Mutating a helical minibinder against a DUF7793 protein

The starting design is an 81-residue minibinder of three helices, modelled against a DUF7793 domain-containing protein from Cytophaga hutchinsonii. Each effect on binding described here comes from calculations on predicted structures, with no experiment behind it.

Target: MSKKYESECIKFYIEEGILYGIYLAPVLTLEVAQEVVKQRLLFAAGVTYPVLADIRNIKSVTSQARAFFAKPESNTFISAGALIVNNIFLETIGNIFIYLNKPSIPSRLFRNEQDAVKWLKTFL

Starting design: DEEEEEEEEEVEEEIYRLIRELRREIKNAKSHEEKMRIFIEYVERILEVLRGSDSEEAGELFSALLVFYGIFILLFFLSSQ

Structure prediction before any mutation:
């Protein structure tokens, strides 16, 4: 019963029923994105989790990586997604977009991990 | 640096103003299509403000918004399939 995974690109662990994905790579290429999703699926082992994605270290994402993450199969076994960012404007603009488009997976950006965890716990 | 700090405050004030306008315009819009047109227009205006700034924080926000703007376009395009 593994409780954590770490590579150069990402760290995964589960705490209080929430799957944490801490992005370590500064650039998300297609190869990194494919590896991250592959390892998340292996780590989750068929169990659906609310996910906390800490993306504060990401400086850029290639167009191919963006397209990959948008695919439905890249988001399987996720009941809710909280993205941690460190900029108020990005948080605000991103949450307006989510409000307007209402993705099928409940999604929200936060600047504060404690607030994100509180929100994700409502999906347990 | 006081000159950089003053420029950063001016950029932030303009972005706050644009976001307030964006929220007002979206509230008054009648259709999802109109709301998305307004959203894209304001994101582009915010990107233009950031492109014109030499601030390091403005450059980081510019890059982050480009990342999210690209994601928004792809998600919208795929979901309408």
């Amino acid at each position: 019963m593994s409780k954590k995974y770490e590579s150069e690109c990402i760290k995964f662990y589960i705490e209080e029923g929430i799957l944490y994905g801490i992005y370590l790579a500064p650039v998300l290429t297609l190869e990194v994105a494919q590896e991250v999703v592959k390892q998340r699926l292996l780590f989750a082992a068929g169990v659906t989790y609310p996910v906390l994605a800490d993306i504060r270290n990401i400086k850029s994402v290639t167009s191919q990586a963006r397209a990959f993450f948008a695919k439905p199969e890249s988001n399987t076994f996720i009941s809710a997604g909280a993205l941690i960012v460190n900029n108020i404007f990005l948080e605000t603009i991103g949450n307006i977009f989510i409000y307007l488009n209402k993705p099928s997976i409940p999604s929200r950006l936060f600047r504060n991990e404690q607030d994100a965890v509180k929100w994700l716990k409502t999906f347990l | 640096d006081e000159e950089e700090e003053e420029e950063e405050e001016e950029v932030e004030e303009e972005i706050y103003r644009l976001i307030r306008e964006l929220r007002r315009e979206i509230k008054n819009a009648k259709s999802h299509e109109e709301k998305m047109r307004i959203f894209i227009e304001y994101v582009e205006r915010i990107l233009e403000v950031l492109r014109g700034s030499d601030s390091e924080e403005a450059g980081e926000l510019f890059s982050a918004l480009l990342v999210f703007y690209g994601i928004f376009i792809l998600l919208f395009f795929l979901s309408s399939q």

All three binder helices meet a largely hydrophobic, helical stretch of the target running from Phe89 to Leu100. Helix 1 lies along the target's Phe89 and Thr92, while helix 2 sets its Phe39 against the target's Ile93, Ile96, Phe97 and Leu100. Helix 3 covers the target's Leu90 and extends across its Val61, Arg66 and Ala70. Each round mutates the parent sequence, meaning the best binder so far, and is compared with it.

Round 1. Glu12Asn, Phe68Gln and Phe76Tyr together are predicted to be neutral. In helix 3, Gln68 gives up the ring's contacts with the target's Ile55 and Leu109 but hydrogen bonds to the backbone of its Leu90, a trade that may come out even. Asn12 stays on target Phe89, and Tyr76 remains at the fringe. The parent is unchanged.

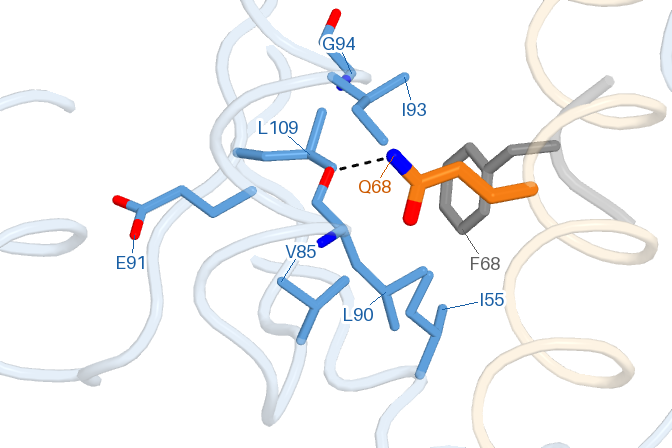
Phe68Gln near the target's Ile55, Leu90 and Leu109, with the old side chain in gray, the new one in orange and target residues in blue. Throughout, dashed lines are the polar contacts of just the one model drawn; a bond that most other predictions lack is treated as absent in the text.

Round 2. Gly70Gln, Leu75Ala and Leu78Tyr leave predicted affinity about where it was. Along helix 3, Gln70 hydrogen bonds to the backbone of target Val61, Ala75 settles against target Phe97, and Tyr78 reaches target Pro72. However, the binder shifts and its Ile19 leaves target Phe89, possibly cancelling any benefit. None is kept.

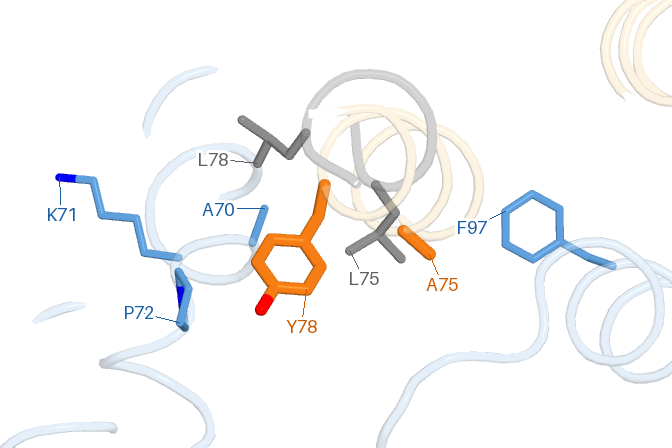
Leu78Tyr and Leu75Ala with the target's Ala70, Lys71, Pro72 and Phe97.

Round 3. Phe68Gln, Gly70Gln and Ile71Met bring a predicted gain. Gln68 again bonds to the backbone of target Leu90. Where glycine offered almost nothing, Gln70 rests against target Arg66 and hydrogen bonds to it, and Met71 maintains contact with the same arginine. Uncharged amides plausibly suit these polar groups, although both glutamines have also appeared in neutral rounds, so the credit belongs to the combination. All three enter the parent sequence.

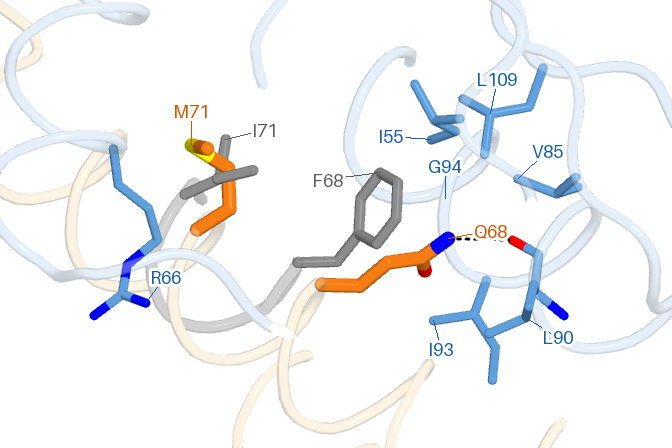
Phe68Gln and Ile71Met with the target's Arg66, Leu90 and Ile93.

Round 4. Glu12Pro, Ala64Leu and Val67Thr cause a large predicted loss and are discarded. Pro12 lets go of target Phe89, and proline, lacking a backbone NH, may distort helix 1. In helix 3, the bulkier Leu64 reaches target Lys59, while Thr67 exchanges the target's Ser60 for its Arg66. Binder Arg23 and Met36 also lose contacts, suggesting that the disturbance spreads.

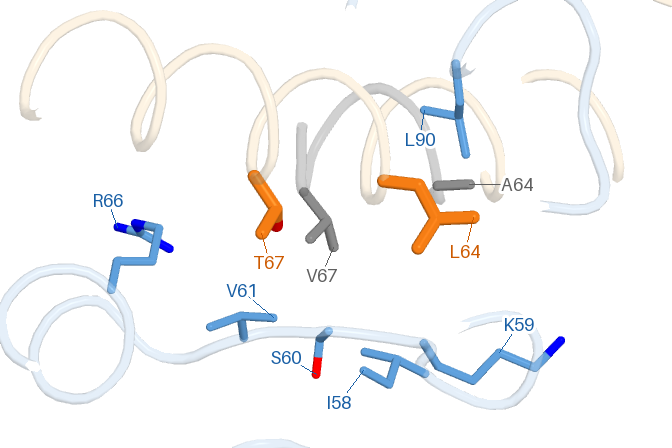
Val67Thr and Ala64Leu beside the target's Lys59, Ser60, Val61, Arg66 and Leu90.

Round 5. Ile19Pro and Phe39Arg are predicted to be strongly deleterious. No reliable bound arrangement emerges, so the new contacts cannot be read. The pair puts a helix breaker where Ile19 met the target's Phe89 and Thr92, and a charge where Phe39 covered a hydrophobic patch. Either might be enough, and the parent stands.

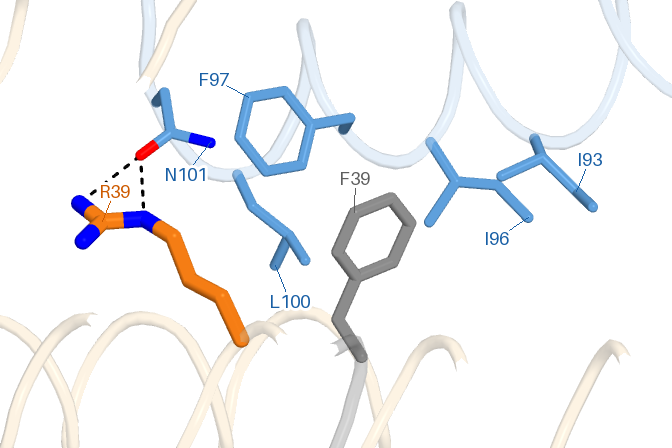
Phe39Arg with the target's Ile93, Ile96, Phe97 and Leu100.

Round 6. With Ile19Leu and Phe39Leu, predicted affinity is much lower. Leu19 retains its target partners and adds Ile93, but Leu39 loses the target's Ile93 and Leu100. Leucine may be too short to span this patch, though the change at 19 could also contribute. Even these conservative mutations are dropped.

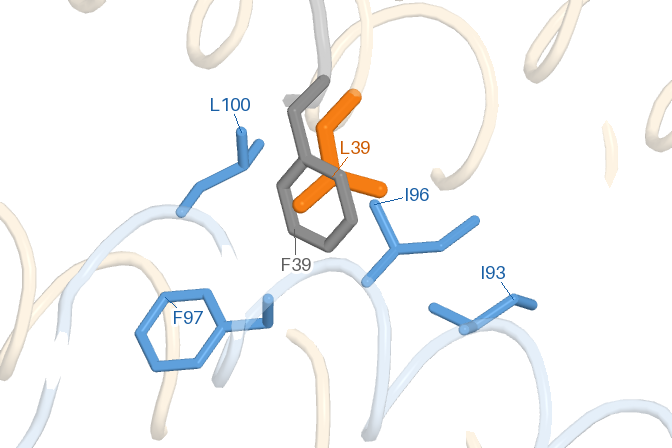
Phe39Leu facing the target's Ile93, Ile96, Phe97 and Leu100.

Round 7. The predicted effect of Ile15Tyr and Leu65Ile is strongly negative. In helix 1, Tyr15 gains a hydrogen bond to the backbone of target Phe89, and in helix 3, Ile65 still meets the target's Leu90 and Ile93. Yet binder Ile19 loses target Phe89, and binder Leu61 loses the target's Asn87 and Leu90. The larger ring or the beta-branched isoleucine may displace these neighbours. Neither is retained.

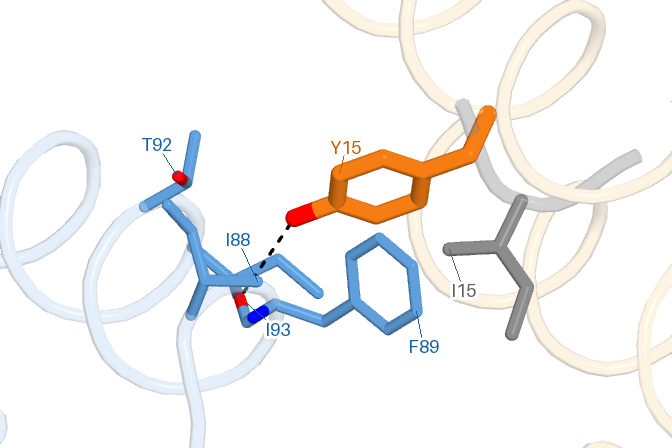
Ile15Tyr near the target's Phe89, Thr92 and Ile93.

Round 8. Glu12Phe, Ile46Gln and Phe72Met give a large predicted loss. The complex can no longer be modelled with confidence. In the parent, Ile46 of helix 2 and Phe72 of helix 3 both touch target Ile93, so a polar glutamine there is one suspect, and the added bulk at 12 is another. The parent stays.

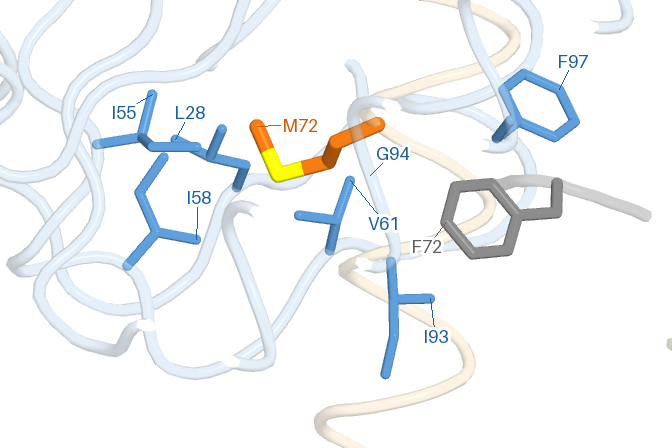
Phe72Met, with the variant laid onto the parent's pose, near the target's Ile93, Gly94 and Phe97.

Round 9. Arg23Lys, Phe39Met and Leu75Met make little predicted difference. Lys23 takes over the contact with target Ile96, while Met75 only grazes the surface. Met39 loses target Ile93 but, unlike leucine, still reaches target Leu100, so a long, flexible nonpolar chain seems a workable substitute for the ring. The set is not adopted.

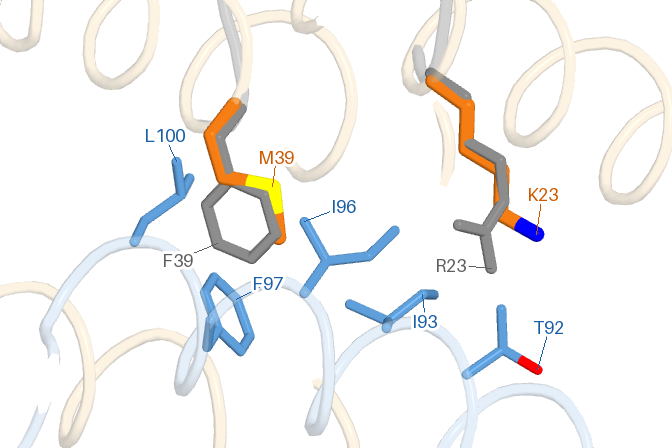
Phe39Met and Arg23Lys with the target's Ile93, Ile96, Phe97 and Leu100.

Round 10. Predicted affinity is higher with Leu75Ala and Ser79Lys. The small Ala75 preserves contact with target Phe97. Near the end of helix 3, where serine had no lasting partner, Lys79 hydrogen bonds to the backbone of target Asn101. Lysine's reach to this loop is a plausible source of the gain, but it is not tested alone. Both are carried forward.

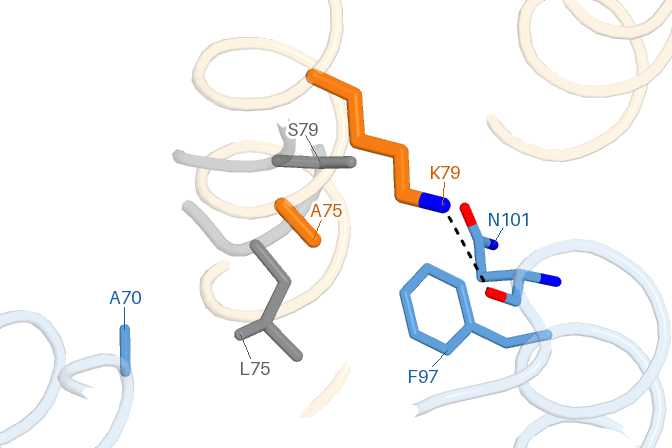
Leu75Ala and Ser79Lys with the target's Ala70, Phe97 and Asn101.

Round 11. Tyr16Ser, Phe72Met and Leu74Ala are predicted to be beneficial. Each trims a side chain and sheds contacts: Ser16 scarcely reaches target Phe89, Met72 keeps only target Phe97, and Ala74 only target Arg66. Meanwhile, binder Met71 gains the target's Val61 and Phe69, and binder Phe76 gains its Phe97, so less bulk may let helix 3 seat better. Phe72Met, part of the loss in round 8, is evidently acceptable in this setting. The trio joins the parent sequence.

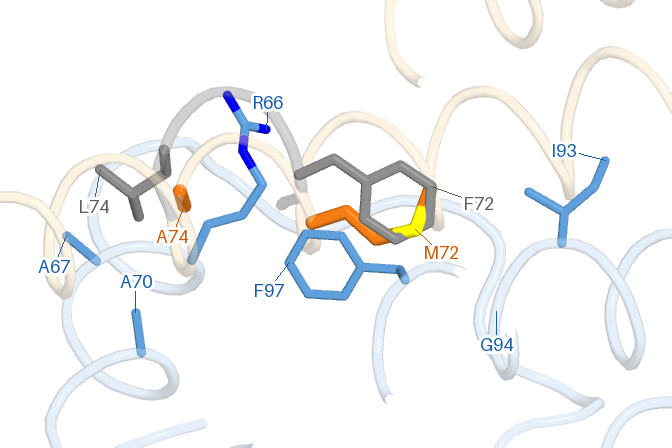
Phe72Met and Leu74Ala with the target's Arg66, Ala67, Ala70, Ile93 and Phe97.

Round 12. A large predicted loss follows Phe39Tyr, Leu65Glu and Phe76Leu. Tyr39 keeps the ring's contacts and adds a hydrogen bond to the backbone of target Ile93, but Glu65 abandons the target's Leu90 and Ile93, and Leu76 leaves its Phe97. The binder shifts, breaking the bond from its Gln68. A carboxylate at the hydrophobic site around position 65 is a likely cause. All are rejected.

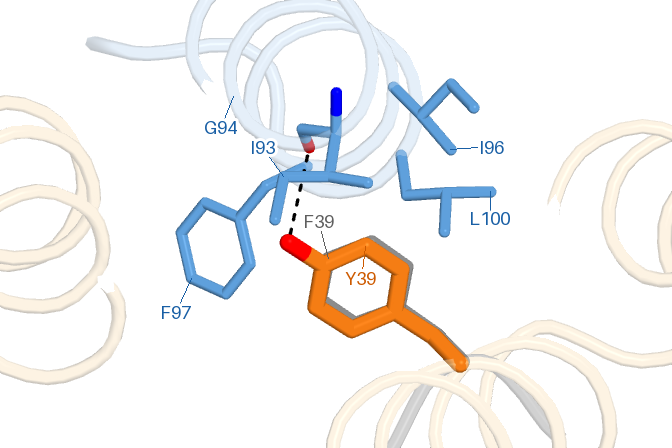
Phe39Tyr against the target's Ile93, Ile96, Phe97 and Leu100.

Round 13. Glu12Tyr, Leu65Phe and Gln70Arg sharply lower predicted affinity. Tyr12 and Phe65 keep the same target partners as before, so their contacts explain little. Arg70 forfeits the hydrogen bond to target Arg66, and binder Ala75 and Leu78 lose contacts farther along helix 3. The larger side chains may fit poorly, and the parent is retained.

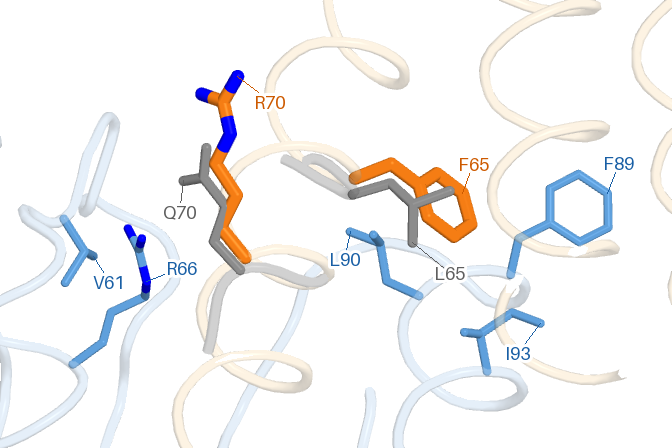
Leu65Phe and Gln70Arg with the target's Arg66, Phe89, Leu90 and Ile93.

Round 14. For Lys35Gln and Leu65Met, the predicted effect is negligible. Gln35 in helix 2 lies against target Leu100 as lysine did. Met65 holds the target's Leu90 and Ile93 and also touches its Phe89. Of the replacements tried for Leu65, methionine probably best mimics its nonpolar, adaptable shape. The parent does not change.

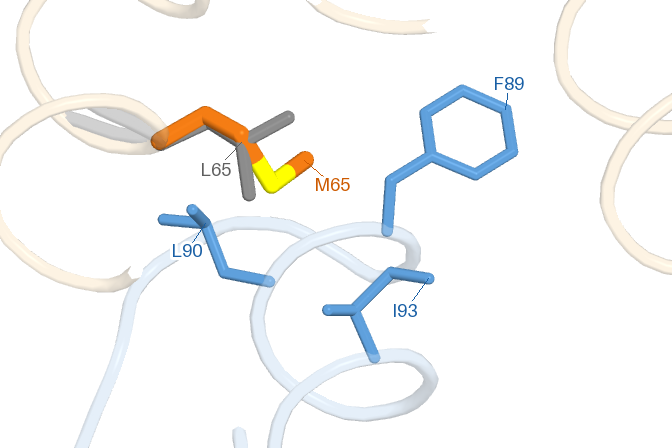
Leu65Met beside the target's Phe89, Leu90 and Ile93.

Round 15. Leu22Val, Gln68Met and Gln70Lys are predicted to be neutral. Val22 gives up only a marginal contact in helix 1. Met68 trades the backbone hydrogen bond for wider packing on the target's Leu90, Ile93 and Gly94. Lys70 places a positive charge near target Arg66 without a net penalty, which argues against charge alone explaining round 13. These mutations are set aside.

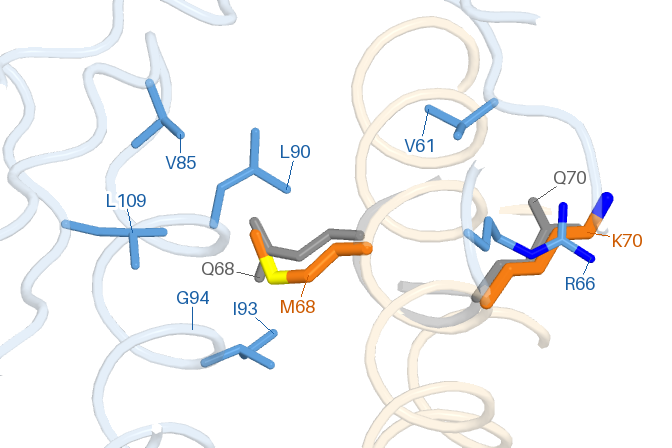
Gln68Met and Gln70Lys with the target's Arg66, Leu90, Ile93 and Gly94.

Round 16. Gln70Trp and Lys79Gln produce a steep predicted loss. Trp70 touches target Arg66 without hydrogen bonding to it. The shorter, uncharged Gln79 loses lysine's bonds to the backbone of the target's Asn101 and Lys102. This fits a role for Lys79 in anchoring the helix end, though the tryptophan's bulk may share the blame. Neither is kept.

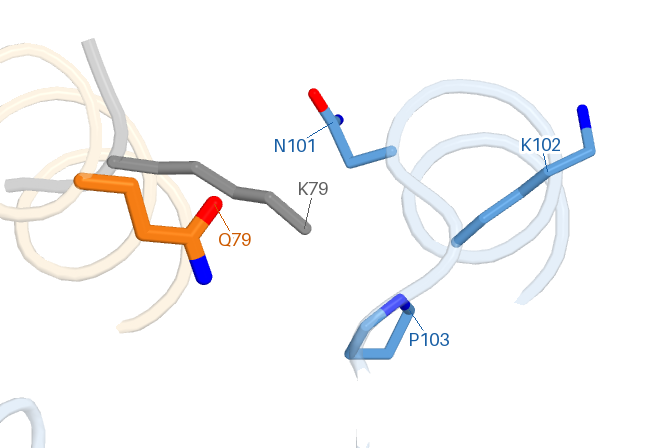
Lys79Gln near the target's Asn101, Lys102 and Pro103.

Round 17. Leu61Arg, Leu65Glu and Phe76Ile are predicted to be highly deleterious. Arg61 and Glu65 lose the leucines' packing around target Leu90, and Ile76 no longer meets target Phe97. As in round 12, the binder moves and its Gln68 loses its hydrogen bond, again suggesting that this nonpolar surface accepts charge poorly. The parent holds.

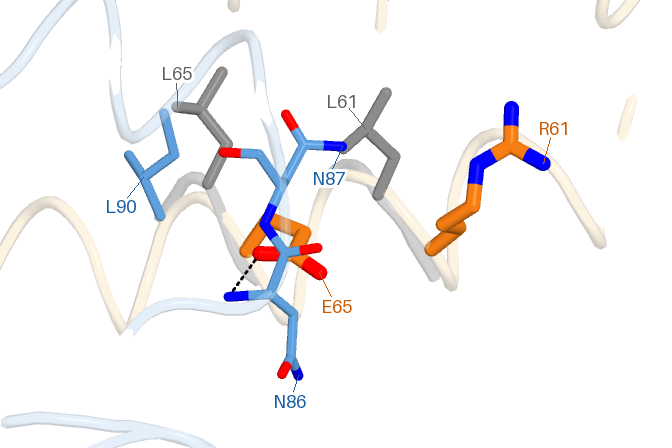
Leu65Glu and Leu61Arg, with the old binder laid onto the new pose, near the target's Asn86, Asn87 and Leu90.

Round 18. Glu12Asn, Ile40Phe and Leu78Tyr yield a predicted gain. Asn12 remains on target Phe89. In helix 2, Phe40 reaches target Phe97, which isoleucine did not steadily touch, and Tyr78 adds the target's Pro72 to its Ala70 and Lys71. The added aromatic packing may outweigh the hydrogen bonds lost from binder His32 and between binder Lys79 and target Asn101. All three are adopted.

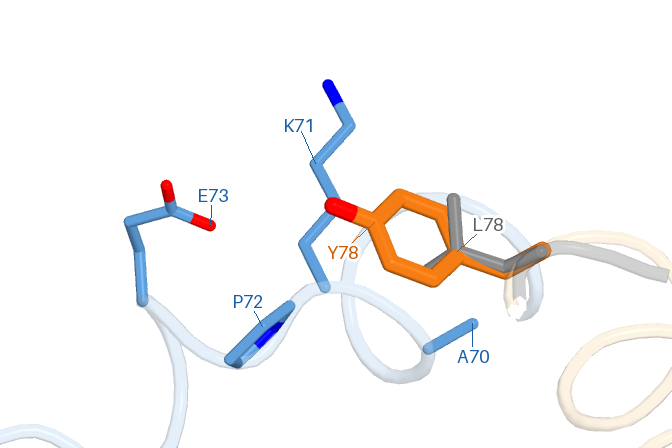
Leu78Tyr with the target's Ala70, Lys71, Pro72 and Glu73.

The best design overall combines the mutations of rounds 3, 10, 11 and 18. Its interface is modelled with confidence, and its predicted affinity is far higher than that of the starting design.

Final design: DEEEEEEEEEVNEEISRLIRELRREIKNAKSHEEKMRIFFEYVERILEVLRGSDSEEAGELFSALLVQYQMMIAAFFYKSQ

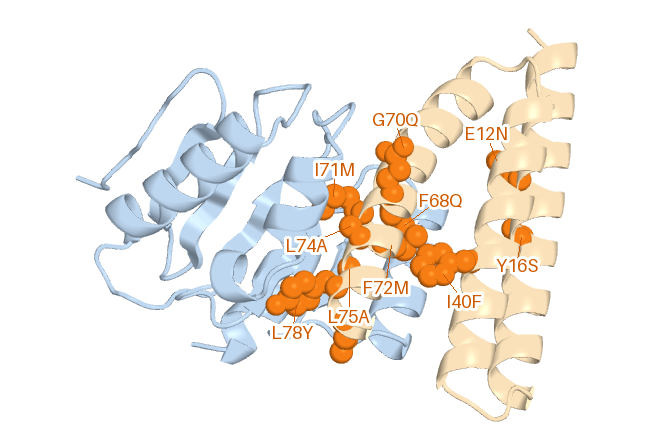
The whole final complex, with the target in pale blue, the binder in pale orange and side chains that differ from the start as orange spheres.

The predictions favor a binder that covers the target's Phe89 to Leu100 stretch with well-fitted nonpolar side chains. Binder Ile15 and Ile19 lie on the target's Phe89, Leu61 and Leu65 on its Leu90, and Phe39 spans its Ile93, Ile96, Phe97 and Leu100. Methionine appears tolerable at 39 and 65. Binder Phe40, Met72, Ala75 and Phe76 surround target Phe97.

Around that core, the favored binder has glutamine at 68 for the backbone of target Leu90, though methionine also serves. It has Gln70 and Met71 beside target Arg66, Tyr78 against target Pro72, and Lys79 reaching the loop at target Lys102. Small residues suffice at binder positions 16, 74 and 75.

Because the mutations come in groups, the cautions are inferences. The predictions disfavor proline in helix 1, charge at binder positions 39, 61 and 65, large rings at 12, 15, 65 and 70, and even leucine swaps at 19 and 39 made together. They also give little reason to add a hydrogen bond at the expense of the hydrophobic packing around it.